# Reworking an antibody Fv against a CENP-V/GFA domain protein

An aspartate in a target loop, wedged between an arginine and a glycine, is the landmark of this site: both antibody chains meet it in the starting model. The target is a CENP-V/GFA domain-containing protein from Pseudomonadota.

Target sequence: MLPLPLFGGCACGAVRYRVDAEPEETGYCHCRICQKSNAAPAVPWAVIPLTGFAYVAGELGLWRSSEDGERRFCVKCGTPMEFRVRDGETVGLNIVTLDQPELIEPQCHVWCSAQLAWFDTADDLPRRAEG

Starting Fv: VH: QVQLQQSDAELVKPGASVKISCKASGYFYFYIFMHWVKQKPEQGLEWIGYIAHLSQKTKYNEKFKGKATLTADKSSSTAYMQLNSLTSEDSAVYFCKMAGNRYWGQGTTLTVSS VL: DIVMTQSQKFMSTSLGNRVSVTCKASQNVKDWLAWFQQKPGQSPKTLIYSATERQSGVPDRFTGSGSGTDFTLTINNVQSEDLAEYFCQQRYAIPYTFGGGTKLEIK

Predicted complex (target, then binder):
């Protein structure tokens, strides 16, 4: 279905990754942490099995944003790349860091209770008030 | 931390069905498939399968296909496992578990008695 | 299915001792191996993931080692609360199989 492998990276090109698996879930997250950490009104995530994800170049910064959560970003340009849970099975990859972000479409909205009133999308996707 | 609360113990007759629930509270979007595990007294643990929270995609241990059906209620963060055509071999403690969470659910004891 | 073997079903030790629980996979599972602790009458809890990574809140006297097919959980300075059964689980391939368990007794 998807033309695997897919590739992507940060804005400056230093960090590169490879995706060898289909996403298990995709969606927009409207929560305040995603808004602040990505400086954006919502973040389109693809949940990728860790067995099918690998960084192939560059240095990642690590922020332990909660007891269980980790966020990785490019140390040179700051591009927020992904979220994962410690001892997790997947990575939440920022879809827009793909070389071809048009290939993966979000399929739902989560944390809509934090959605900014001046921001919306033109779709009929399923929506949840909380994640 | 995510708290996992399972439904109460069940005593049922052979041939019946049962639906065990597992409610997750305090949990973040993005991470976790709900896994189900079977433990018989003095026996090992068996992985039954998982369900993805939002997409409702499931993966099953082939041994449990047809026996177990995994579903989830997106709005209440509750996962369910239905066990069909119960026999004494299905008597066990069943746990729900999320990867990334240190603690499992407390377990639901199922007793199938004629 | 990948078979996970814990050859020692029972172990007995004294407080303060060092013990090692072994787990062998029937094929290469890389570092995708977890260790769980189950105390009597309780549900399991995670000790180690990714073969060597300690879960949050787990004392540093628990260490995991190994990769591929041979894995070890080491408990240093055994405490009375370590009376439990210990299981490994591979997370490399479905079905995610468990070892048979090792019961640790403390004299």
């Amino acid at each position: 279905m998807l033309p695997l492998p897919l590739f992507g990276g940060c804005a400056c090109g230093a960090v590169r990754y490879r995706v060898d698996a289909e996403p298990e879930e995709t969606g927009y997250c409207h929560c305040r942490i995603c808004q602040k950490s990505n400086a954006a009104p919502a973040v389109p995530w693809a949940v990728i099995p860790l067995t099918g994800f690998a960084y192939v170049a560059g240095e990642l910064g690590l922020w332990r944003s909660s007891e269980d959560g980790e966020r990785r970003f490019c140390v040179k340009c700051g591009t927020p790349m992904e979220f994962r849970v410690r001892d997790g099975e997947t990575v939440g990859l920022n879809i827009v860091t793909l070389d071809q972000p048009e290939l993966i479409e979000p399929q739902c909205h989560v944390w809509c209770s934090a959605q900014l009133a001046w921001f919306d999308t033109a779709d009929d996707l399923p929506r949840r008030a909380e994640g | 931390q995510v708290q996992l609360q399972q439904s109460d113990a069940e005593l049922v007759k052979p041939g019946a069905s049962v639906k065990i629930s597992c409610k997750a509270s305090g949990y973040f979007y993005f991470y976790i498939f709900m896994h189900w595990v079977k433990q018989k007294p003095e026996q090992g643990l068996e992985w039954i399968g998982y369900i993805a929270h939002l997409s409702q995609k499931t993966k099953y241990n082939e041994k449990f296909k047809g026996k177990a059906t995994l579903t989830a209620d997106k709005s209440s963060s509750t996962a369910y496992m239905q066990l069909n055509s119960l026999t004494s071999e299905d008597s066990a403690v069943y746990f729900c578990k999320m990867a990334g969470n240190r603690y499992w659910g407390q377990g639901t004891t199922l007793t199938v008695s004629s | 299915d990948i078979v996970m073997t814990q050859s020692q079903k029972f172990m007995s030790t004294s407080l303060g001792n060092r013990v090692s629980v072994t787990c062998k996979a029937s094929q290469n599972v890389k570092d995708w191996l977890a260790w769980f602790q189950q105390k009597p009458g309780q549900s399991p809890k995670t000790l180690i993931y990714s073969a060597t990574e300690r879960q949050s809140g787990v004392p540093d006297r628990f260490t995991g080692s190994g990769s591929g097919t041979d894995f070890t959980l080491t408990i240093n300075n055994v405490q009375s609360e370590d009376l439990a059964e210990y299981f490994c689980q591979q997370r490399y391939a479905i079905p995610y199989t468990f070892g048979g368990g090792t019961k640790l007794e403390i004299k």

All structures and binding effects here are computed, and none has been tested experimentally. Numbering runs sequentially along each chain rather than by an antibody scheme.

The landmark is target Asp87, in the Arg86–Glu89 loop. Heavy-chain CDR-H1 lies on hydrophobic target residues including Phe83 and Val85, while CDR-H2 follows the strand carrying Glu24 and Glu25. Each variant is built from, and compared with, the incumbent, meaning the best design so far.

## Light-chain R54G

Light-chain Arg54, in CDR-L2, hydrogen-bonds to target Arg86 through its backbone. With glycine there, computed binding is essentially unchanged. Gly54 makes no steady contact, which suggests the original bond contributes little. The starting design remains the incumbent.

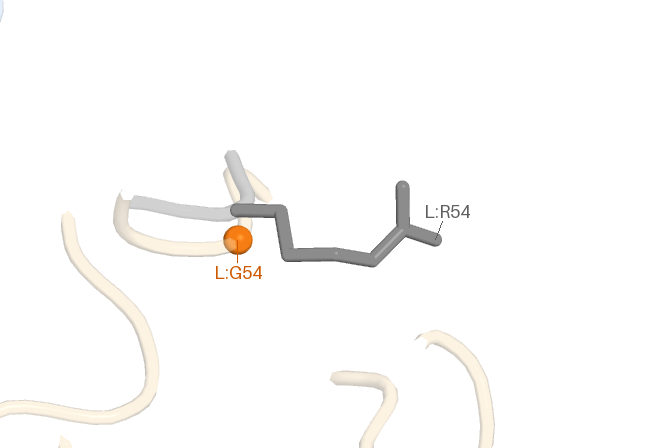
Light-chain R54G, with the old side chain gray and the new one orange; target residues, blue in these close-ups, are too distant to appear here. Dashes in these pictures mark polar contacts in a single prediction; the description keeps to bonds found in a majority of the models.

## Light-chain Q55L

Neighboring light-chain Gln55 only grazes target Asp87. The calculation has no real preference between it and leucine. Leu55 just brushes Arg86 and Asp87, probably burying too little surface to matter, and is not kept.

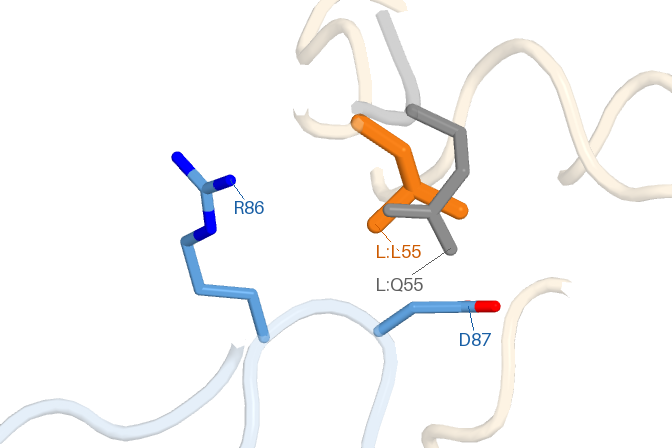
Light-chain Q55L beside target Arg86 and Asp87.

## Heavy-chain G100R

Heavy-chain Gly100, in CDR-H3, shares a backbone-to-backbone hydrogen bond with target Asp87. Arginine here is strongly disfavored by the calculation, which no longer places the antibody with confidence. A positive charge looks attractive beside an aspartate, but such a close backbone approach may leave no room for a side chain. Glycine stays.

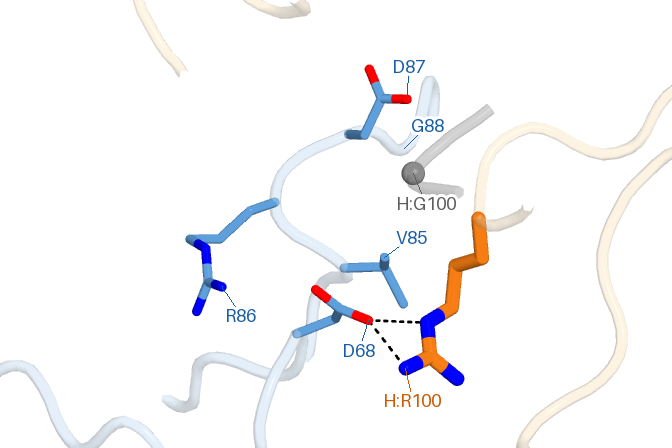
Heavy-chain G100R with target Asp68 and Val85 through Gly88.

## Light-chain Y49K

Light-chain Tyr49, a framework residue, rests against target Arg86 and Asp87 and hydrogen-bonds to Arg86. Predicted affinity decreases sharply with lysine, and the variant is dropped. No reliable pose emerges, so the reason is conjecture: lysine removes a flat packing surface and may put positive charge near Arg86.

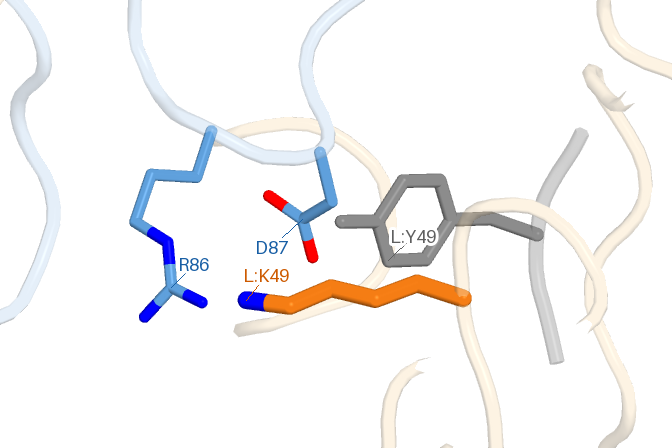
Light-chain Y49K with target Arg86 and Asp87.

## Heavy-chain S55E

Heavy-chain Ser55, in CDR-H2, hydrogen-bonds to the backbone of target Glu24 and sits against Glu25. Computed binding goes far down with glutamate, again without a trustworthy pose. A longer, acidic side chain plausibly fits badly against this acidic strand. Serine is retained.

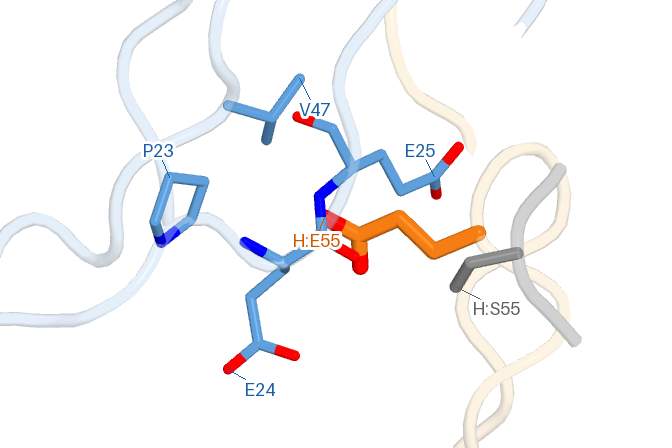
Heavy-chain S55E laid onto the earlier pose, with target Pro23, Glu24, Glu25 and Val47.

## Heavy-chain Y31R

Heavy-chain Tyr31, in CDR-H1, lies on target Phe83 and Val85. The arginine replacement is favored by the calculation and becomes the incumbent.

Arg31 reaches target Trp45 and Gly131, hydrogen-bonding to the Gly131 backbone. Meanwhile heavy-chain Tyr29 gains contact with target Ile33 and Trp111. The benefit may come from this resettling of CDR-H1 as well as from arginine's long reach and polar tip.

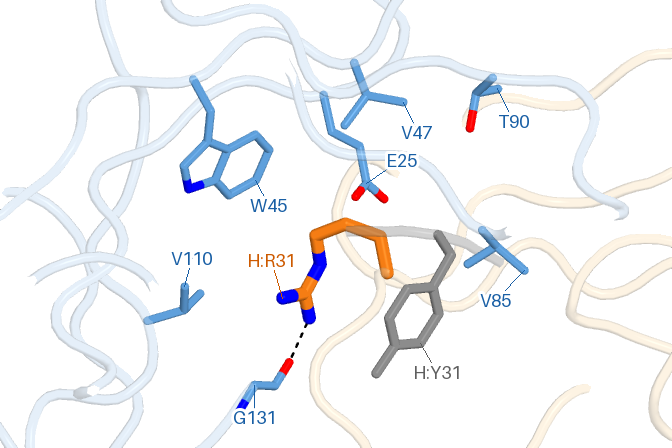
Heavy-chain Y31R among target residues including Trp45, Val85 and Gly131.

## Heavy-chain H53R

In the incumbent, heavy-chain His53 of CDR-H2 makes only glancing contact with target Glu25. Predicted affinity decreases with arginine, so histidine stays for this round.

Arg53 lands near the like charge of target Arg128, and heavy-chain Phe30 loses contact with target Asp68 and Val85. Either could be responsible in this background.

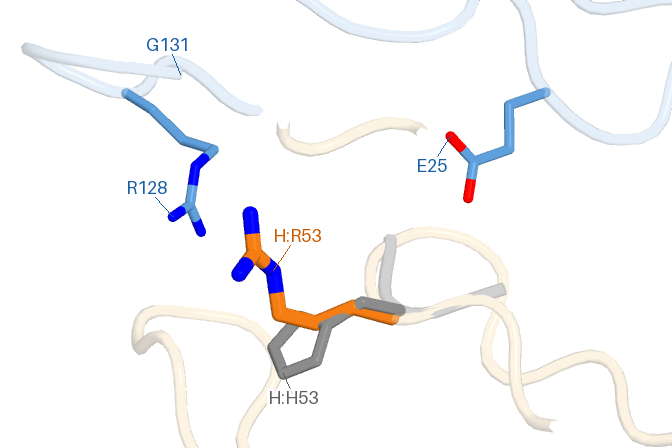
Heavy-chain H53R with target Glu25, Arg128 and Gly131.

## Heavy-chain F30W+S55N with light-chain Y49F

Heavy-chain Phe30 contacts target Asp68, Phe83 and Val85, heavy-chain Ser55 bonds to Glu24 and Glu25, and light-chain Tyr49 leans on Arg86 and Asp87. Replacing all three sends computed binding steeply down, and nothing is carried forward.

Phe49 preserves the packing, and Asn55 keeps the Glu24 bond but not the Glu25 one. Trp30 moves to target Trp45 and Gly131, while heavy-chain Arg31 loses its Gly131 bond. The bulkier ring may disturb CDR-H1, though the replacements cannot be judged separately.

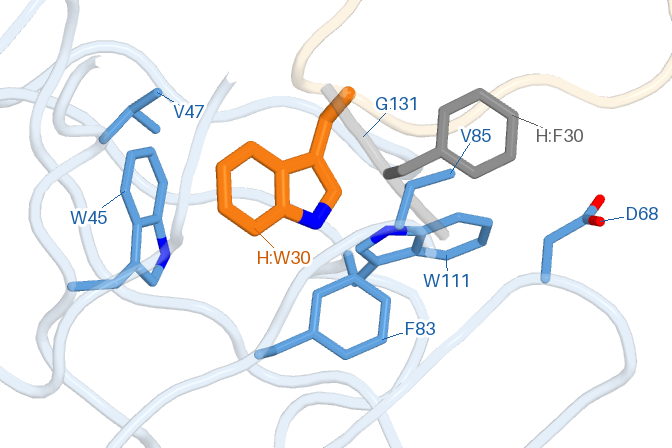
Heavy-chain F30W among target residues including Trp45, Phe83, Val85 and Gly131.

## Heavy-chain N101S

Heavy-chain Asn101, in CDR-H3, makes a backbone hydrogen bond to target Asp87. Serine is disfavored by the calculation and is set aside.

Ser101 hardly reaches Asp87, and heavy-chain Gly100 loses its bond to that residue too. Asparagine may help hold the loop in a shape that presents its backbone to the target.

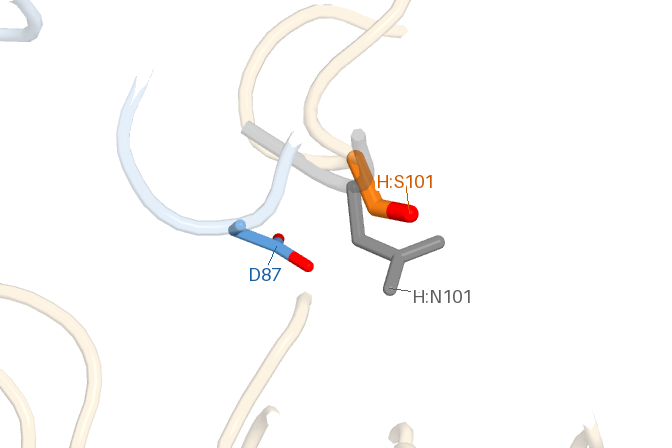
Heavy-chain N101S beside target Asp87.

## Heavy-chain A99E

Heavy-chain Ala99, also in CDR-H3, lightly touches target Val85 and Asp87. With glutamate, predicted affinity increases, giving a new incumbent.

Glu99 packs against target Gly88 and Thr90, and hydrogen-bonds to the Thr90 side chain and the backbone of Glu89 and Thr90. These bonds, beyond alanine's reach, apparently outweigh the nearby negative charge of Glu89. An acidic loop can still offer donors to a well-placed carboxylate.

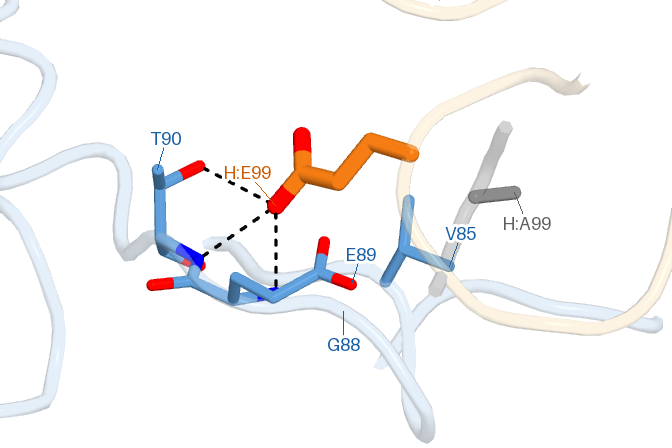
Heavy-chain A99E with target Val85, Gly88, Glu89 and Thr90.

## Heavy-chain F33L+H53R with light-chain Y92G

Heavy-chain Phe33 spans target Glu24, Glu25, Val47 and Thr90. Heavy-chain His53 now has a backbone bond to Glu25, and light-chain Tyr92, in CDR-L3, skims Thr51. Computed binding goes up for the combination, which takes over as incumbent.

Leu33 retains Glu24 and Thr90, and Gly92 stays marginal. Arg53 keeps the Glu25 bond and adds one to the Gly131 backbone, although it is still near Arg128. Heavy-chain Arg31 now forms salt bridges with target Asp68 and Asp87, a plausible source of the gain. No single replacement can take the credit, but H53R, disfavored alone earlier, is evidently acceptable in this setting.

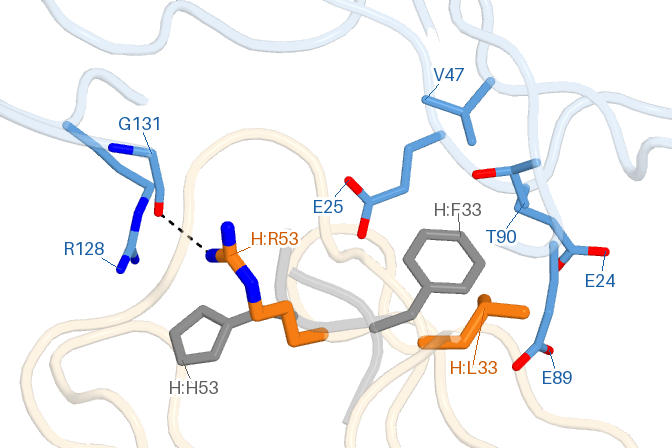
Heavy-chain F33L+H53R among target residues including Glu24, Glu25, Thr90, Arg128 and Gly131.

## Heavy-chain S55D

Heavy-chain Ser55 still hydrogen-bonds to the target's Glu24 backbone and, through its own backbone, to Glu25. Aspartate decreases predicted affinity and is not adopted.

Asp55 loses both bonds and presses its charge close to Glu25. Together with the glutamate result, this suggests that the strand prefers a small, neutral partner here.

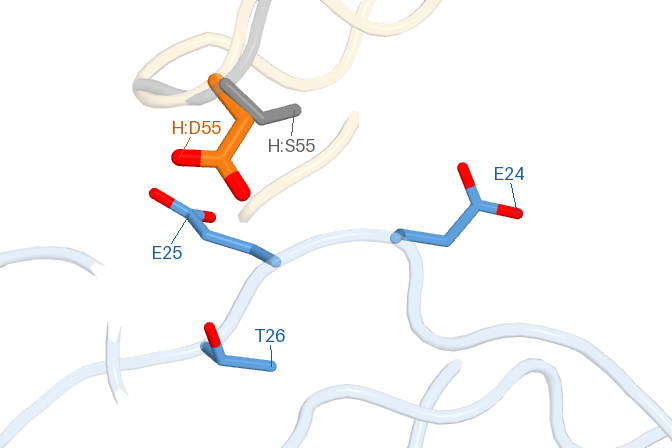
Heavy-chain S55D with target Glu24, Glu25 and Thr26.

## Heavy-chain G100H+R102Y with light-chain Y49W

Heavy-chain Gly100 now bonds through its backbone to target Glu89, heavy-chain Arg102 forms salt bridges with Glu67 and Asp68, and light-chain Tyr49 covers Arg86 and Asp87. The calculation heavily disfavors this variant, and the incumbent stands.

The pose is too uncertain to read. Crowding at the target loop and removal of a complementary charge are both possible causes.

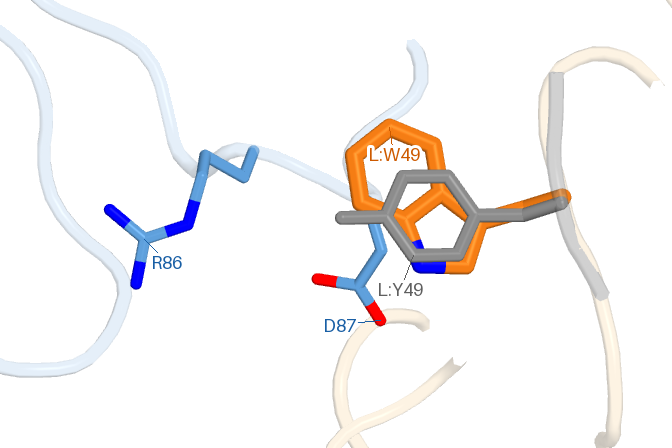
Light-chain Y49W laid onto the earlier pose, with target Arg86 and Asp87.

## Heavy-chain L33I+Y50F+G100S

On the heavy chain, Leu33 contacts target Glu24 and Thr90, Tyr50 hydrogen-bonds to Glu24, and Gly100 bonds to Glu89. Computed binding goes down a long way, so all three original residues stay.

Ile33 only brushes Val47 and Thr90, Phe50 lacks the hydroxyl for the Glu24 bond, and Ser100 bonds to Asp87 instead. Heavy-chain Arg31 also loses its salt bridges. Conservative-looking replacements seem to add up to a substantial disruption, with their individual shares unknown.

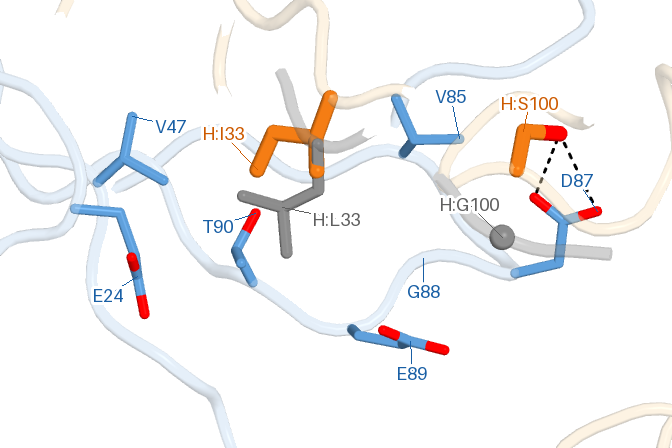
Heavy-chain L33I+G100S with target residues including Glu24, Val47, Asp87, Glu89 and Thr90.

## Heavy-chain R31Y+L33T with light-chain R91T

Heavy-chain Arg31 pairs with target Asp68 and Asp87, heavy-chain Leu33 contacts Glu24 and Thr90, and light-chain Arg91 is at the fringe of Thr51 and Glu89. Predicted affinity decreases, leaving the incumbent in place.

Tyr31 settles on Val47 and Phe83 without the salt bridges, Thr33 has no steady contact, and Thr91 packs against Glu89. The result is consistent with the earlier preference for Arg31, although lost packing at position 33 could also contribute.

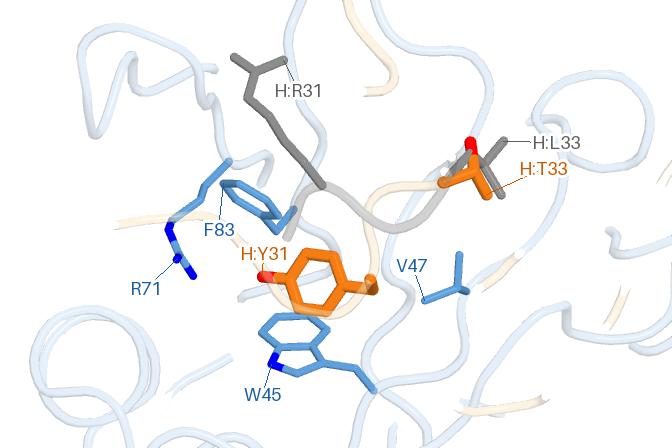
Heavy-chain R31Y+L33T, with the old binder laid onto the new pose, near target Trp45, Val47, Arg71 and Phe83.

## Heavy-chain L54Y+G100H with light-chain W32M

Heavy-chain Leu54 touches target Glu25 and Arg128, heavy-chain Gly100 bonds to Glu89, and light-chain Trp32 lies on Leu50 and Thr51. This combination is strongly disfavored by the calculation and is discarded.

Tyr54 keeps its contacts and adds a hydrogen bond to Arg128, Met32 keeps the same partners, and His100 packs against Glu89 without the backbone bond. These changes explain little of so large a drop. Position 100 is a suspect, since every variant replacing that glycine fares much worse, though only G100R tests it alone.

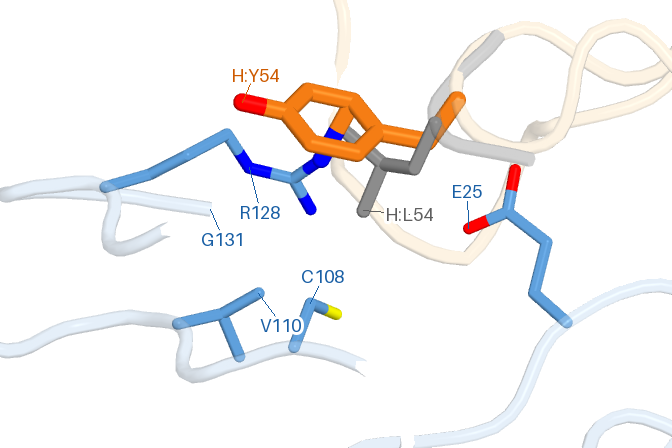
Heavy-chain L54Y with target Glu25, Cys108, Val110, Arg128 and Gly131.

## The resulting design

The best design overall carries heavy-chain Y31R+F33L+H53R+A99E and light-chain Y92G. Its predicted binding is far better than that of the start, and its interface is modeled with confidence.

Final Fv: VH: QVQLQQSDAELVKPGASVKISCKASGYFYFRILMHWVKQKPEQGLEWIGYIARLSQKTKYNEKFKGKATLTADKSSSTAYMQLNSLTSEDSAVYFCKMEGNRYWGQGTTLTVSS VL: DIVMTQSQKFMSTSLGNRVSVTCKASQNVKDWLAWFQQKPGQSPKTLIYSATERQSGVPDRFTGSGSGTDFTLTINNVQSEDLAEYFCQQRGAIPYTFGGGTKLEIK

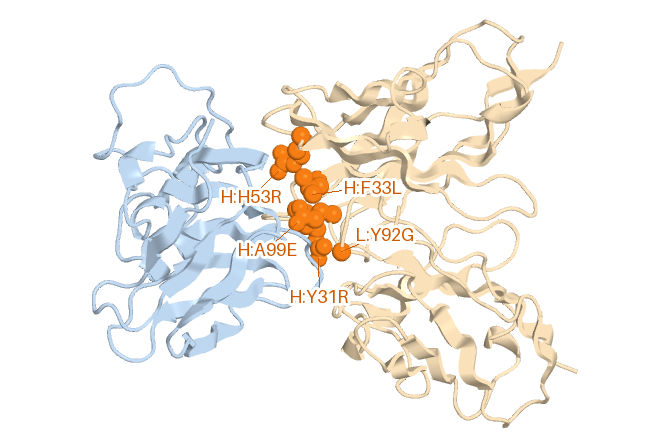
The final complex, with the target pale blue, the binder pale orange and side chains that differ from the start as orange spheres.

## What this target asks of a binder

At the target's Arg86–Glu89 loop, the predictions favor a close backbone fit from heavy-chain Gly100 and Asn101, with Glu99 bonding to Glu89 and Thr90, and light-chain Tyr49 covering Arg86 and Asp87. Basic heavy-chain residues match the surrounding acids in the model: Arg31 with Asp68 and Asp87, Arg102 with Glu67 and Asp68, and Lys97 with Glu89.

The favored design also keeps aromatic heavy-chain Tyr29 and Phe30 on the hydrophobic patch around target Phe83. Along target Glu24 and Glu25, it uses CDR-H2 backbone bonds, the Tyr50 hydroxyl and a small, neutral Ser55.

The predictions argue against acids at heavy-chain 55, added bulk at heavy-chain 100, serine at heavy-chain 101 and lysine at light-chain 49. Arginine at heavy-chain 53 depends on its surroundings, while the replacements tried at light-chain 54 and 55 make little computed difference.